Biochemist: The target is the eukaryotic large ribosomal subunit protein eL38: MMHPQKFVQSRPFSPLARGTWSSRTSNKMPRKIEEIKDFLLTARRKDAKSVKIKKNKDNVKFKVRCSRYLYTLVITDKEKAEKLKQSLPPGLAVKELK

The starting antibody Fv, with its heavy (H:) and light (L:) chains each numbered sequentially, is: VH: QVQLQESGAGLVKPSETLSLTCGVAGGSIRGVLWSWIRQPPGKGLEWIGEIISPIYQKYNPSLKSRVTISVDTSKSQFSLKLSSVTAADTAVYYCARHEEHDSGSDSLLYWGQGTLVTVSS VL: DIQMTQSPSILSASVGDRVTITCRASQSIGSYLAWYQQKPGKAPTLVIYDASSLQSGVPSRFSGTESGTEFTLTISSLQPDDFATYYCQQSYTSPLTFGQGTKLEIK

The two are predicted to dock like this:
């Protein structure tokens, strides 16, 4: 039996890595997205279920749950984080964590 | 079904600003990737830029910051402004909506009918 | 910028022919390649996305392939409705770029 799920550094979601993803991805690990466009496109996928927003001391984390993966974008600029929240698809469930 | 319609002046004088609006029906304008594309008569397609309001815009470098794309959510419209136009900007202008694929890619699935803008004295 | 070079520029063919249009990217773009069909006076319509995936509603006689930086659109048995101009387009990186087009004409 494969060892229990353990944290492996998430690979960023990227068009550059598309072919590589299909052959080697772990379907249980968080995925880090580096670009705002890529996060918003992921949030528009038909299998996107919800977004959670967590405001930390030094950043704001946005996490979109899709069927296989949980994708994470980290924003350090609070004004930019507010604009990102406003840019989310309107039919997507959004929960702000305190 | 998403429907797009371009509108605006069909004739623009050189050195002035081309201004077009795309009306959107049958879907949300917020959180969606929108593009403007143009096609000079008898020639190929050129991508002008894209927007996901309010956080993300990206423009074709060939237009050297002459372009602004914006969204008006209250009117369900997004707009193109292209400043300092010349005859080279004469084209059919299309607005389009991207469709996201499971692969993480996107394509221009929904297009307006196009509107010709002529730059002439 | 990624240049997309289509060949041929003009292709003459008859109903029933098998035709192939080629698009070459100036660098690797993975499978981030779409094909569009455009008829005179109309907006382009999506035919193929992700290099080989057929868009919903497009006849199965259309297919796409990729090998390295070379992409093809094939129509297995040409129909009257297929006479149009075809464009490839990469979505790998900004700016999004199109091939110059291939006009498919009746012989």
């Amino acid at each position: 039996m494969m060892h229990p799920q353990k944290f492996v550094q998430s690979r960023p979601f990227s068009p550059l890595a598309r072919g590589t993803w299909s052959s080697r991805t772990s379907n249980k690990m968080p995925r880090k997205i580096e670009e705002i466009k890529d996060f918003l496109l992921t949030a528009r996928r038909k299998d996107a279920k919800s977004v959670k927003i967590k405001k930390n001391k030094d950043n704001v984390k946005f996490k979109v749950r899709c069927s296989r993966y949980l994708y994470t974008l980290v924003i350090t600029d609070k004004e930019k984080a507010e604009k990102l929240k406003q840019s989310l698809p309107p039919g997507l469930a959004v929960k702000e964590l305190k | 079904q998403v429907q797009l319609q371009e509108s605006g002046a069909g004739l623009v004088k050189p050195s002035e600003t081309l201004s077009l609006t795309c009306g959107v029906a049958g879907g949300s304008i917020r959180g969606v990737l929108w593009s403007w594309i143009r096609q000079p008569p008898g020639k190929g397609l050129e991508w002008i830029g894209e927007i996901i309001s309010p956080i993300y815009q990206k423009y074709n470098p060939s237009l050297k910051s002459r372009v602004t794309i914006s969204v008006d959510t209250s009117k369900s419209q997004f707009s193109l402004k292209l400043s300092s136009v010349t005859a080279a900007d004469t084209a059919v202008y299309y607005c389009a909506r991207h469709e996201e694929h499971d692969s993480g890619s996107d394509s221009l699935l929904y297009w307006g009918q196009g509107t010709l803008v002529t730059v002439s004295s | 910028d990624i240049q997309m070079t289509q060949s041929p520029s003009i292709l003459s063919a008859s109903v029933g022919d098998r035709v192939t249009i080629t698009c070459r990217a100036s660098q690797s773009i993975g499978s981030y390649l779409a094909w569009y069909q455009q008829k005179p006076g109309k907006a382009p319509t999506l035919v193929i996305y992700d290099a080989s995936s057929l868009q919903s509603g497009v006849p199965s006689r259309f297919s796409g392939t990729e090998s390295g930086t070379e992409f093809t659109l094939t129509i297995s048995s040409l129909q009257p409705d297929d006479f149009a101009t075809y464009y490839c387009q990469q979505s790998y990186t900004s700016p999004l770029t199109f091939g110059q087009g291939t006009k498919l004409e009746i012989k």

Structural biologist: All the structures and binding outcomes here are predictions, with no measurements behind them.

Biochemist: H:P54, in CDR-H2, rests against target K83, Q86 and S87. How does H:P54Y alter recognition?

Structural biologist: Predicted recognition worsens. Tyrosine only grazes S87, and the binder shifts. Despite new contacts elsewhere, H:I55 loses its packing on target L84 and its backbone hydrogen bond to S87. Compact, rigid proline probably fits this helix better than a large aromatic ring.

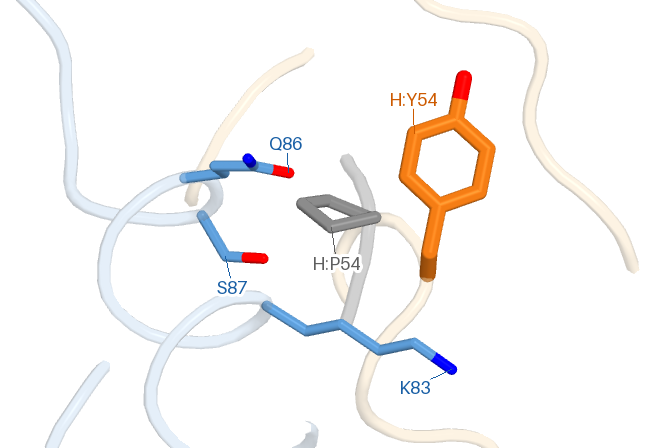
H:P54Y beside target K83, Q86 and S87, with the old side chain gray, the new one orange and target residues blue. Throughout, dashed lines are the polar contacts of just the one model drawn; a bond that most other predictions lack is treated as absent in the text.

Biochemist: H:S28, in CDR-H1, touches target P90. With H:S28P, is binding tightened or loosened?

Structural biologist: Seemingly neither, in the model. The pose moves, but proline still meets P90, so that contact appears not to need the serine hydroxyl.

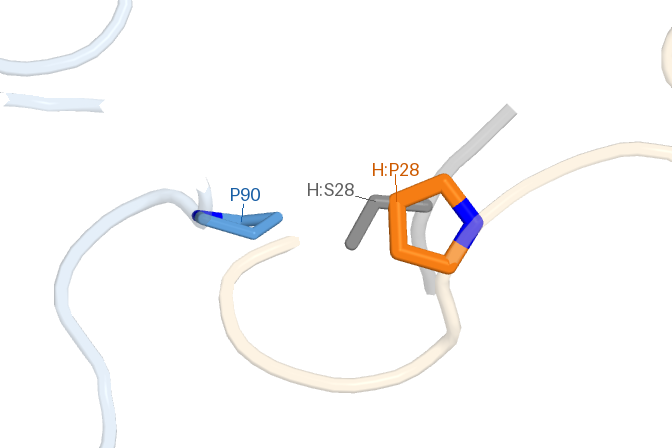
H:S28P beside target P90.

Biochemist: H:I52 lies against target L40, while L:Y92 has no consistent partner. Is H:I52A + L:Y92N a stronger or weaker binder than the current lead?

Structural biologist: A far weaker one, by prediction, with no reliable pose to read contacts from. Removing hydrophobic bulk beside L40 could be costly, but this mutant cannot separate the two mutations.

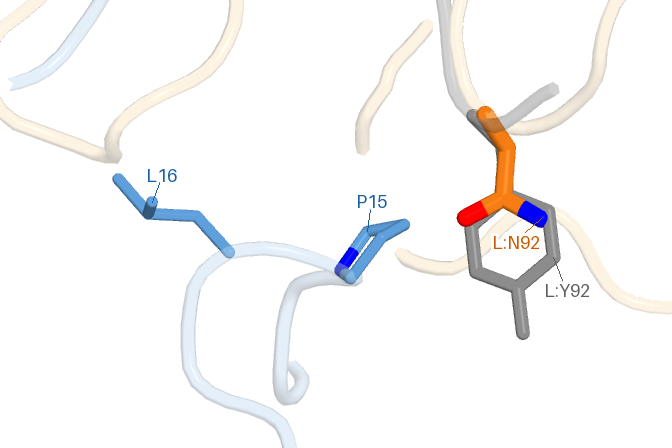
L:Y92N with target P15 and L16.

Biochemist: H:E99, in CDR-H3, forms a salt bridge with target K46. Does H:I52A + H:E99W, which again shortens the side chain at L40, weaken binding?

Structural biologist: Yes, computed binding is weaker. Alanine only brushes target L40 and S87, tryptophan finds no lasting contact, and H:L33 slides from target L41 to K37. Thinner packing, the missing salt bridge or both could be responsible.

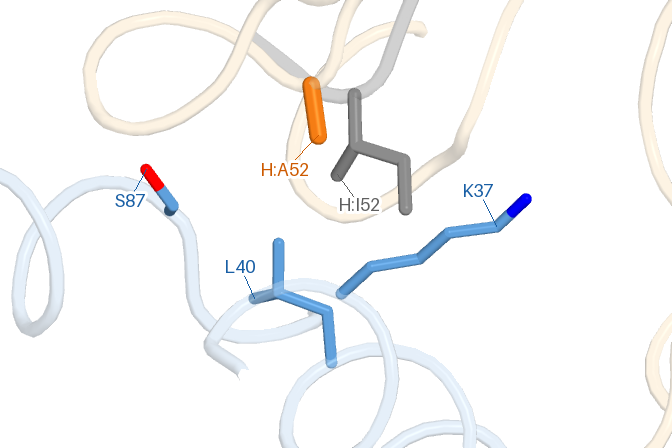
H:I52A with target K37, L40 and S87.

Biochemist: Back to H:S28, on target P90, and the unengaged L:Y92. How does H:S28Y + L:Y92I alter recognition?

Structural biologist: Predicted recognition is about the same. The new tyrosine keeps the P90 contact. In a shifted pose, isoleucine skims target R18 and H:D106 forms a salt bridge with that arginine, apparently for no net benefit.

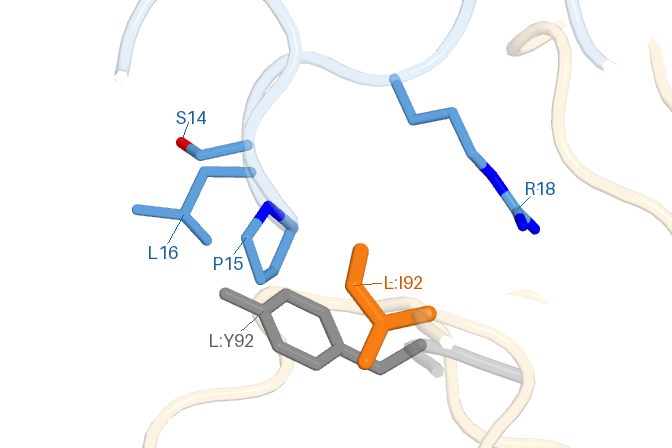
L:Y92I with target S14, P15, L16 and R18.

Biochemist: With L:Y92I alone, replacing a tyrosine that has no regular contact, is binding tightened or loosened?

Structural biologist: Neither, by the look of the prediction. The pose moves, and isoleucine is likewise unengaged, suggesting that this ring is dispensable here. The starting design remains the current lead.

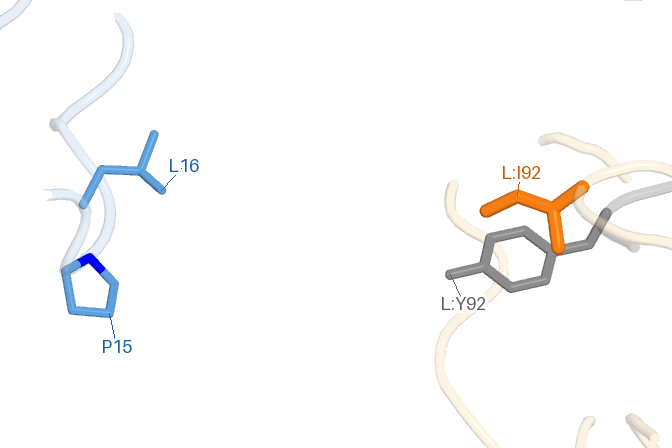
L:Y92I with target P15 and L16.

Biochemist: H:L33 touches target L41. H:I55 nestles against target I36, K83 and L84, and its backbone hydrogen-bonds to S87. Is H:L33V + H:I55T a stronger or weaker binder?

Structural biologist: It is predicted to be much weaker, and its placement is uncertain. Threonine would put a hydroxyl into a largely greasy patch, while valine may fall short of L41. Either could contribute.

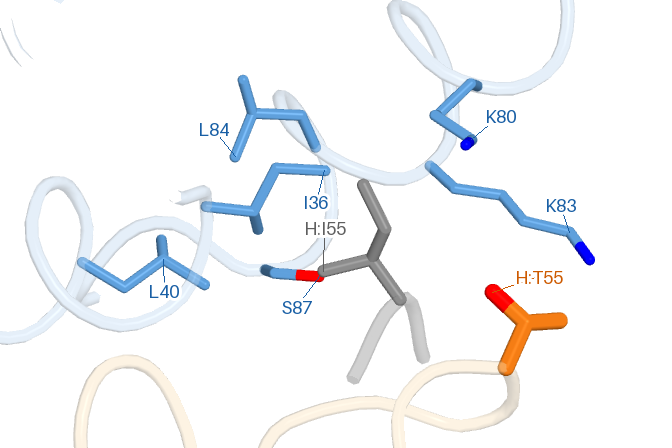
H:I55T laid onto the earlier design's pose, with target I36, L40, K83, L84 and S87.

Biochemist: H:H98 makes no stable contact with the target. Does H:H98L weaken binding?

Structural biologist: Yes, modelled binding is weaker. Yet leucine packs against target L41, and its backbone hydrogen-bonds to R44 in a shifted pose. Those added contacts do not explain the decline.

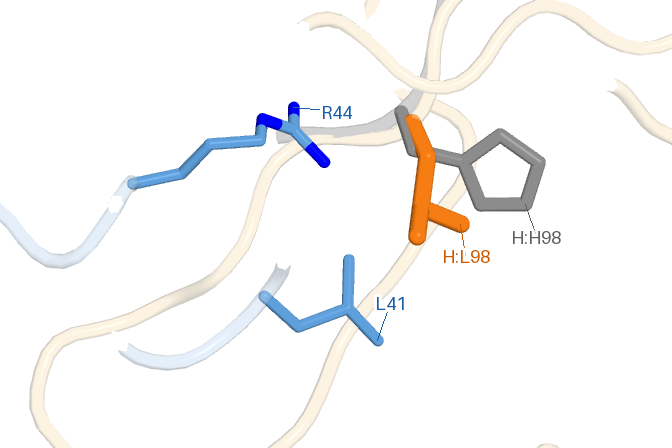
H:H98L with target L41 and R44, the old binder laid onto the new pose.

Biochemist: H:Y56 lies against target K37. How does H:Y56L alter recognition?

Structural biologist: Predicted recognition worsens sharply, and no dependable pose emerges. An aromatic face can support a lysine's hydrocarbon chain and attract its positive charge. Leucine is hydrophobic but lacks that face, which may be why it substitutes so poorly.

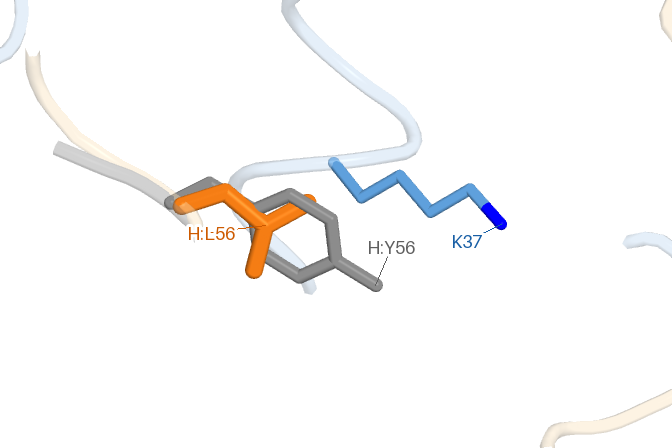
H:Y56L laid onto the earlier design's pose, beside target K37.

Biochemist: H:E100 packs against target L41 and R44, and forms a salt bridge with R44. With H:E100V, is binding tightened or loosened?

Structural biologist: Tightened, according to the model, so this mutant becomes the current lead. The binder shifts, valine settles against target R44 and R45, and H:V32 leaves R44. Arginines have hydrocarbon stems as well as charged tips. Covering those stems may be worth more than a salt bridge that requires glutamate to shed water.

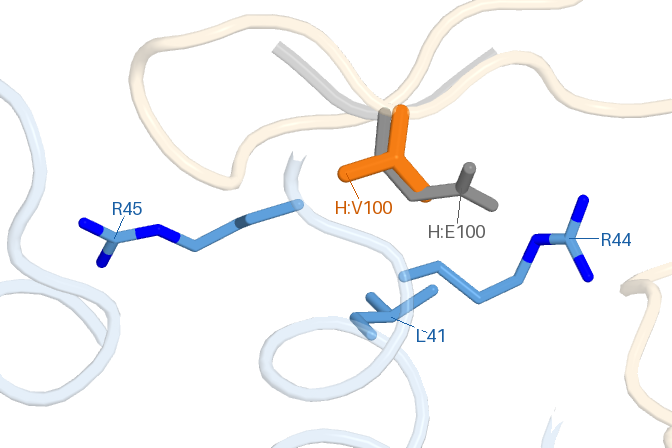
H:E100V with target L41, R44 and R45.

Biochemist: L:S31, in CDR-L1, has no steady partner. Is the L:S31Q mutant a stronger or weaker binder than the current lead?

Structural biologist: Neither; it is expected to bind about equally. The pose shifts and the longer glutamine reaches target K6, but that contact seems to add little. Serine stays.

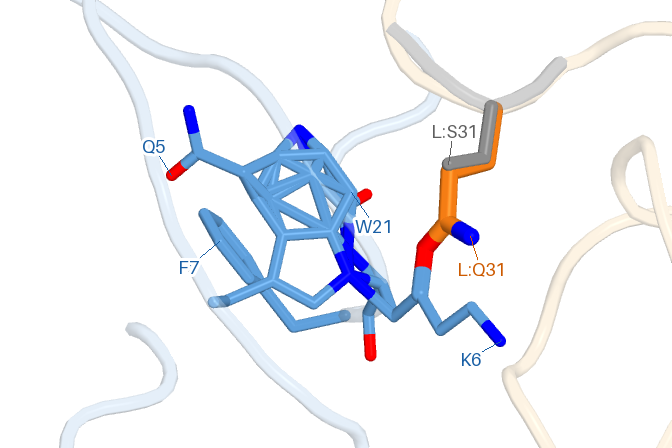
L:S31Q with target Q5, K6, F7 and W21, the old binder laid onto the new pose.

Biochemist: H:H101 just grazes target R45. Does H:H101D weaken binding?

Structural biologist: No, predicted binding is essentially unchanged, and histidine stays. Aspartate also only grazes R45. As the pose moves, H:D102 gains a backbone hydrogen bond to R45 but approaches the similarly charged target D47, so the effects may cancel.

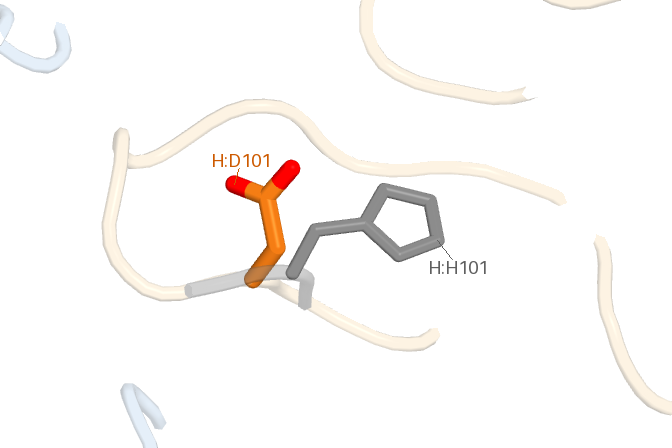
H:H101D, with no target residue near enough to draw.

Biochemist: H:S53 hydrogen-bonds through its backbone to target S87. How does H:S53N alter recognition?

Structural biologist: Recognition improves in the prediction, and H:S53N joins H:E100V in the current lead. Asparagine keeps the same backbone bond, so the contacts offer no explanation. It might favor the bound shape of CDR-H2.

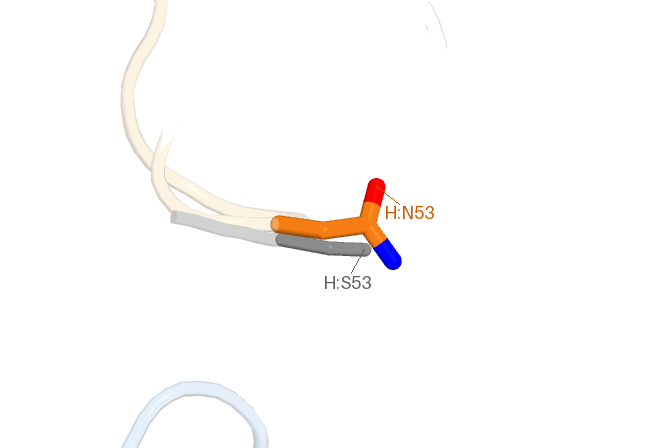
H:S53N, with no target residue near enough to draw.

Biochemist: Neither L:I29 nor L:S31 consistently meets the target. With L:I29V + L:S31Y, is binding tightened or loosened?

Structural biologist: Seemingly neither, as computed, and the pair is not kept. Valine remains unengaged and tyrosine only brushes target S14, probably too lightly to matter.

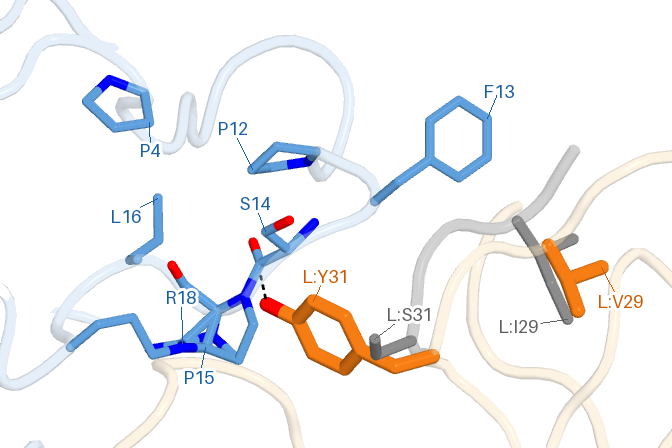
L:I29V + L:S31Y with target residues including P12, F13, S14 and P15.

Biochemist: H:N53 has its backbone bond to target S87, and H:S103 now skims R45. Is H:N53S + H:S103Y a stronger or weaker binder than the current lead?

Structural biologist: A weaker one, by prediction. Serine retains the S87 bond and tyrosine reaches target P15, but H:R30 loses a hydrogen bond to the backbone of target L88. Undoing the favorable asparagine plausibly contributes, although the tyrosine's own effect is unresolved.

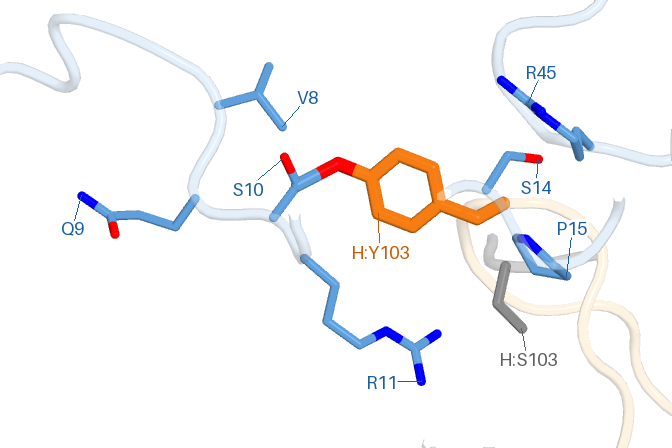
H:S103Y with target residues including R11, S14, P15 and R45.

Biochemist: H:D106 sits against target L41. Does H:D106A weaken binding?

Structural biologist: No, modelled binding is about the same, and aspartate stays. Alanine also touches L41, suggesting that this contact needs no charge.

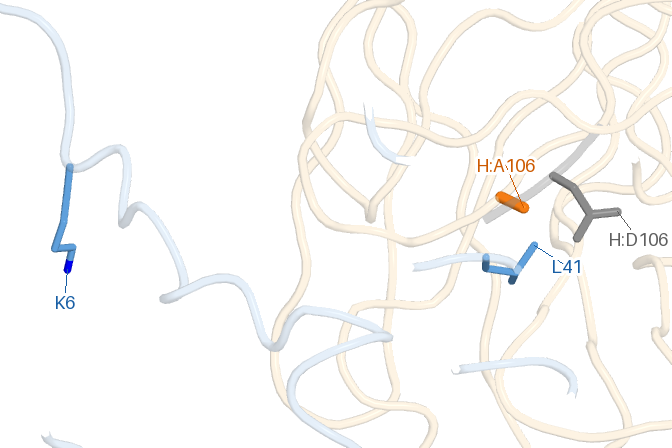
H:D106A with target K6 and L41.

Biochemist: H:W34 has no stable target contact. H:I55 packs against target I36, K83, L84 and S87, with its backbone bonded to S87. How does H:W34L + H:I55V alter recognition?

Structural biologist: Predicted recognition improves, and both mutations are kept. Valine preserves those contacts, while leucine remains unengaged. The pose shifts: H:R30 gains a backbone hydrogen bond to target R44, L:Y92 meets R11, and H:L33 leaves L41. A smaller hydrophobic side chain may fit the helices better, or replacing tryptophan may reposition CDR-H1. Neither mutation can be credited alone.

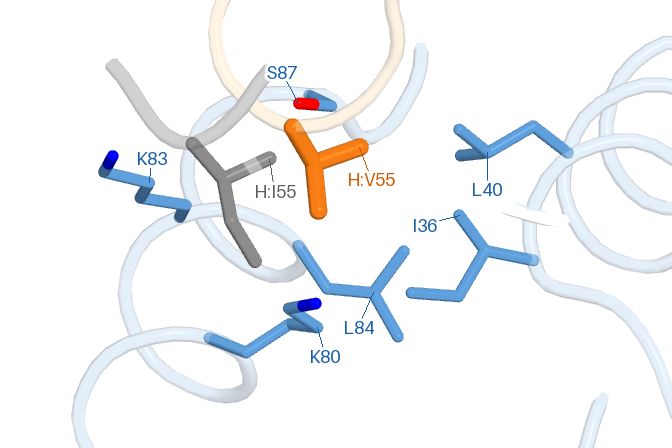
H:I55V with target I36, L40, K83, L84 and S87.

Biochemist: Which design ranks best overall?

Structural biologist: The one carrying H:W34L + H:S53N + H:I55V + H:E100V. It is predicted to bind far better than the start, with a confidently modelled interface. Its sequence is: VH: QVQLQESGAGLVKPSETLSLTCGVAGGSIRGVLLSWIRQPPGKGLEWIGEIINPVYQKYNPSLKSRVTISVDTSKSQFSLKLSSVTAADTAVYYCARHEVHDSGSDSLLYWGQGTLVTVSS VL: DIQMTQSPSILSASVGDRVTITCRASQSIGSYLAWYQQKPGKAPTLVIYDASSLQSGVPSRFSGTESGTEFTLTISSLQPDDFATYYCQQSYTSPLTFGQGTKLEIK

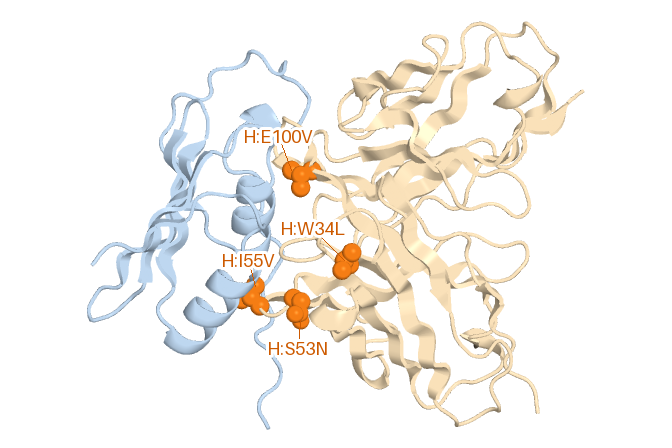
The whole final complex, with the target pale blue, the binder pale orange and side chains that differ from the start as orange spheres.

Biochemist: What does this target want from a binder?

Structural biologist: The predictions favor a heavy-chain interface, with CDR-H2 fitted closely to the target's helices. That means proline at H:54 against K83, Q86 and S87, a compact hydrophobic residue at H:55 against I36 and L84, and tyrosine at H:56 on K37, which also forms a salt bridge with H:E50. Asparagine is preferred over serine at H:53, and hydrophobic bulk at H:52 probably helps cover L40.

Elsewhere, valine is favored over glutamate at H:100, against target L41, R44 and R45, despite the positive charge there. H:R30 hydrogen-bonds to the target backbone at K85, Q86 and L88, although no mutant tests its importance.

The predictions argue against tyrosine at H:54 and leucine at H:56 or H:98. They also caution against alanine at H:52 and threonine at H:55, though only from paired mutations. Changes confined to the light chain, or at H:28, H:101 and H:106, make little difference. Preserving the close fit against the helices appears to matter more than adding contacts around the edge.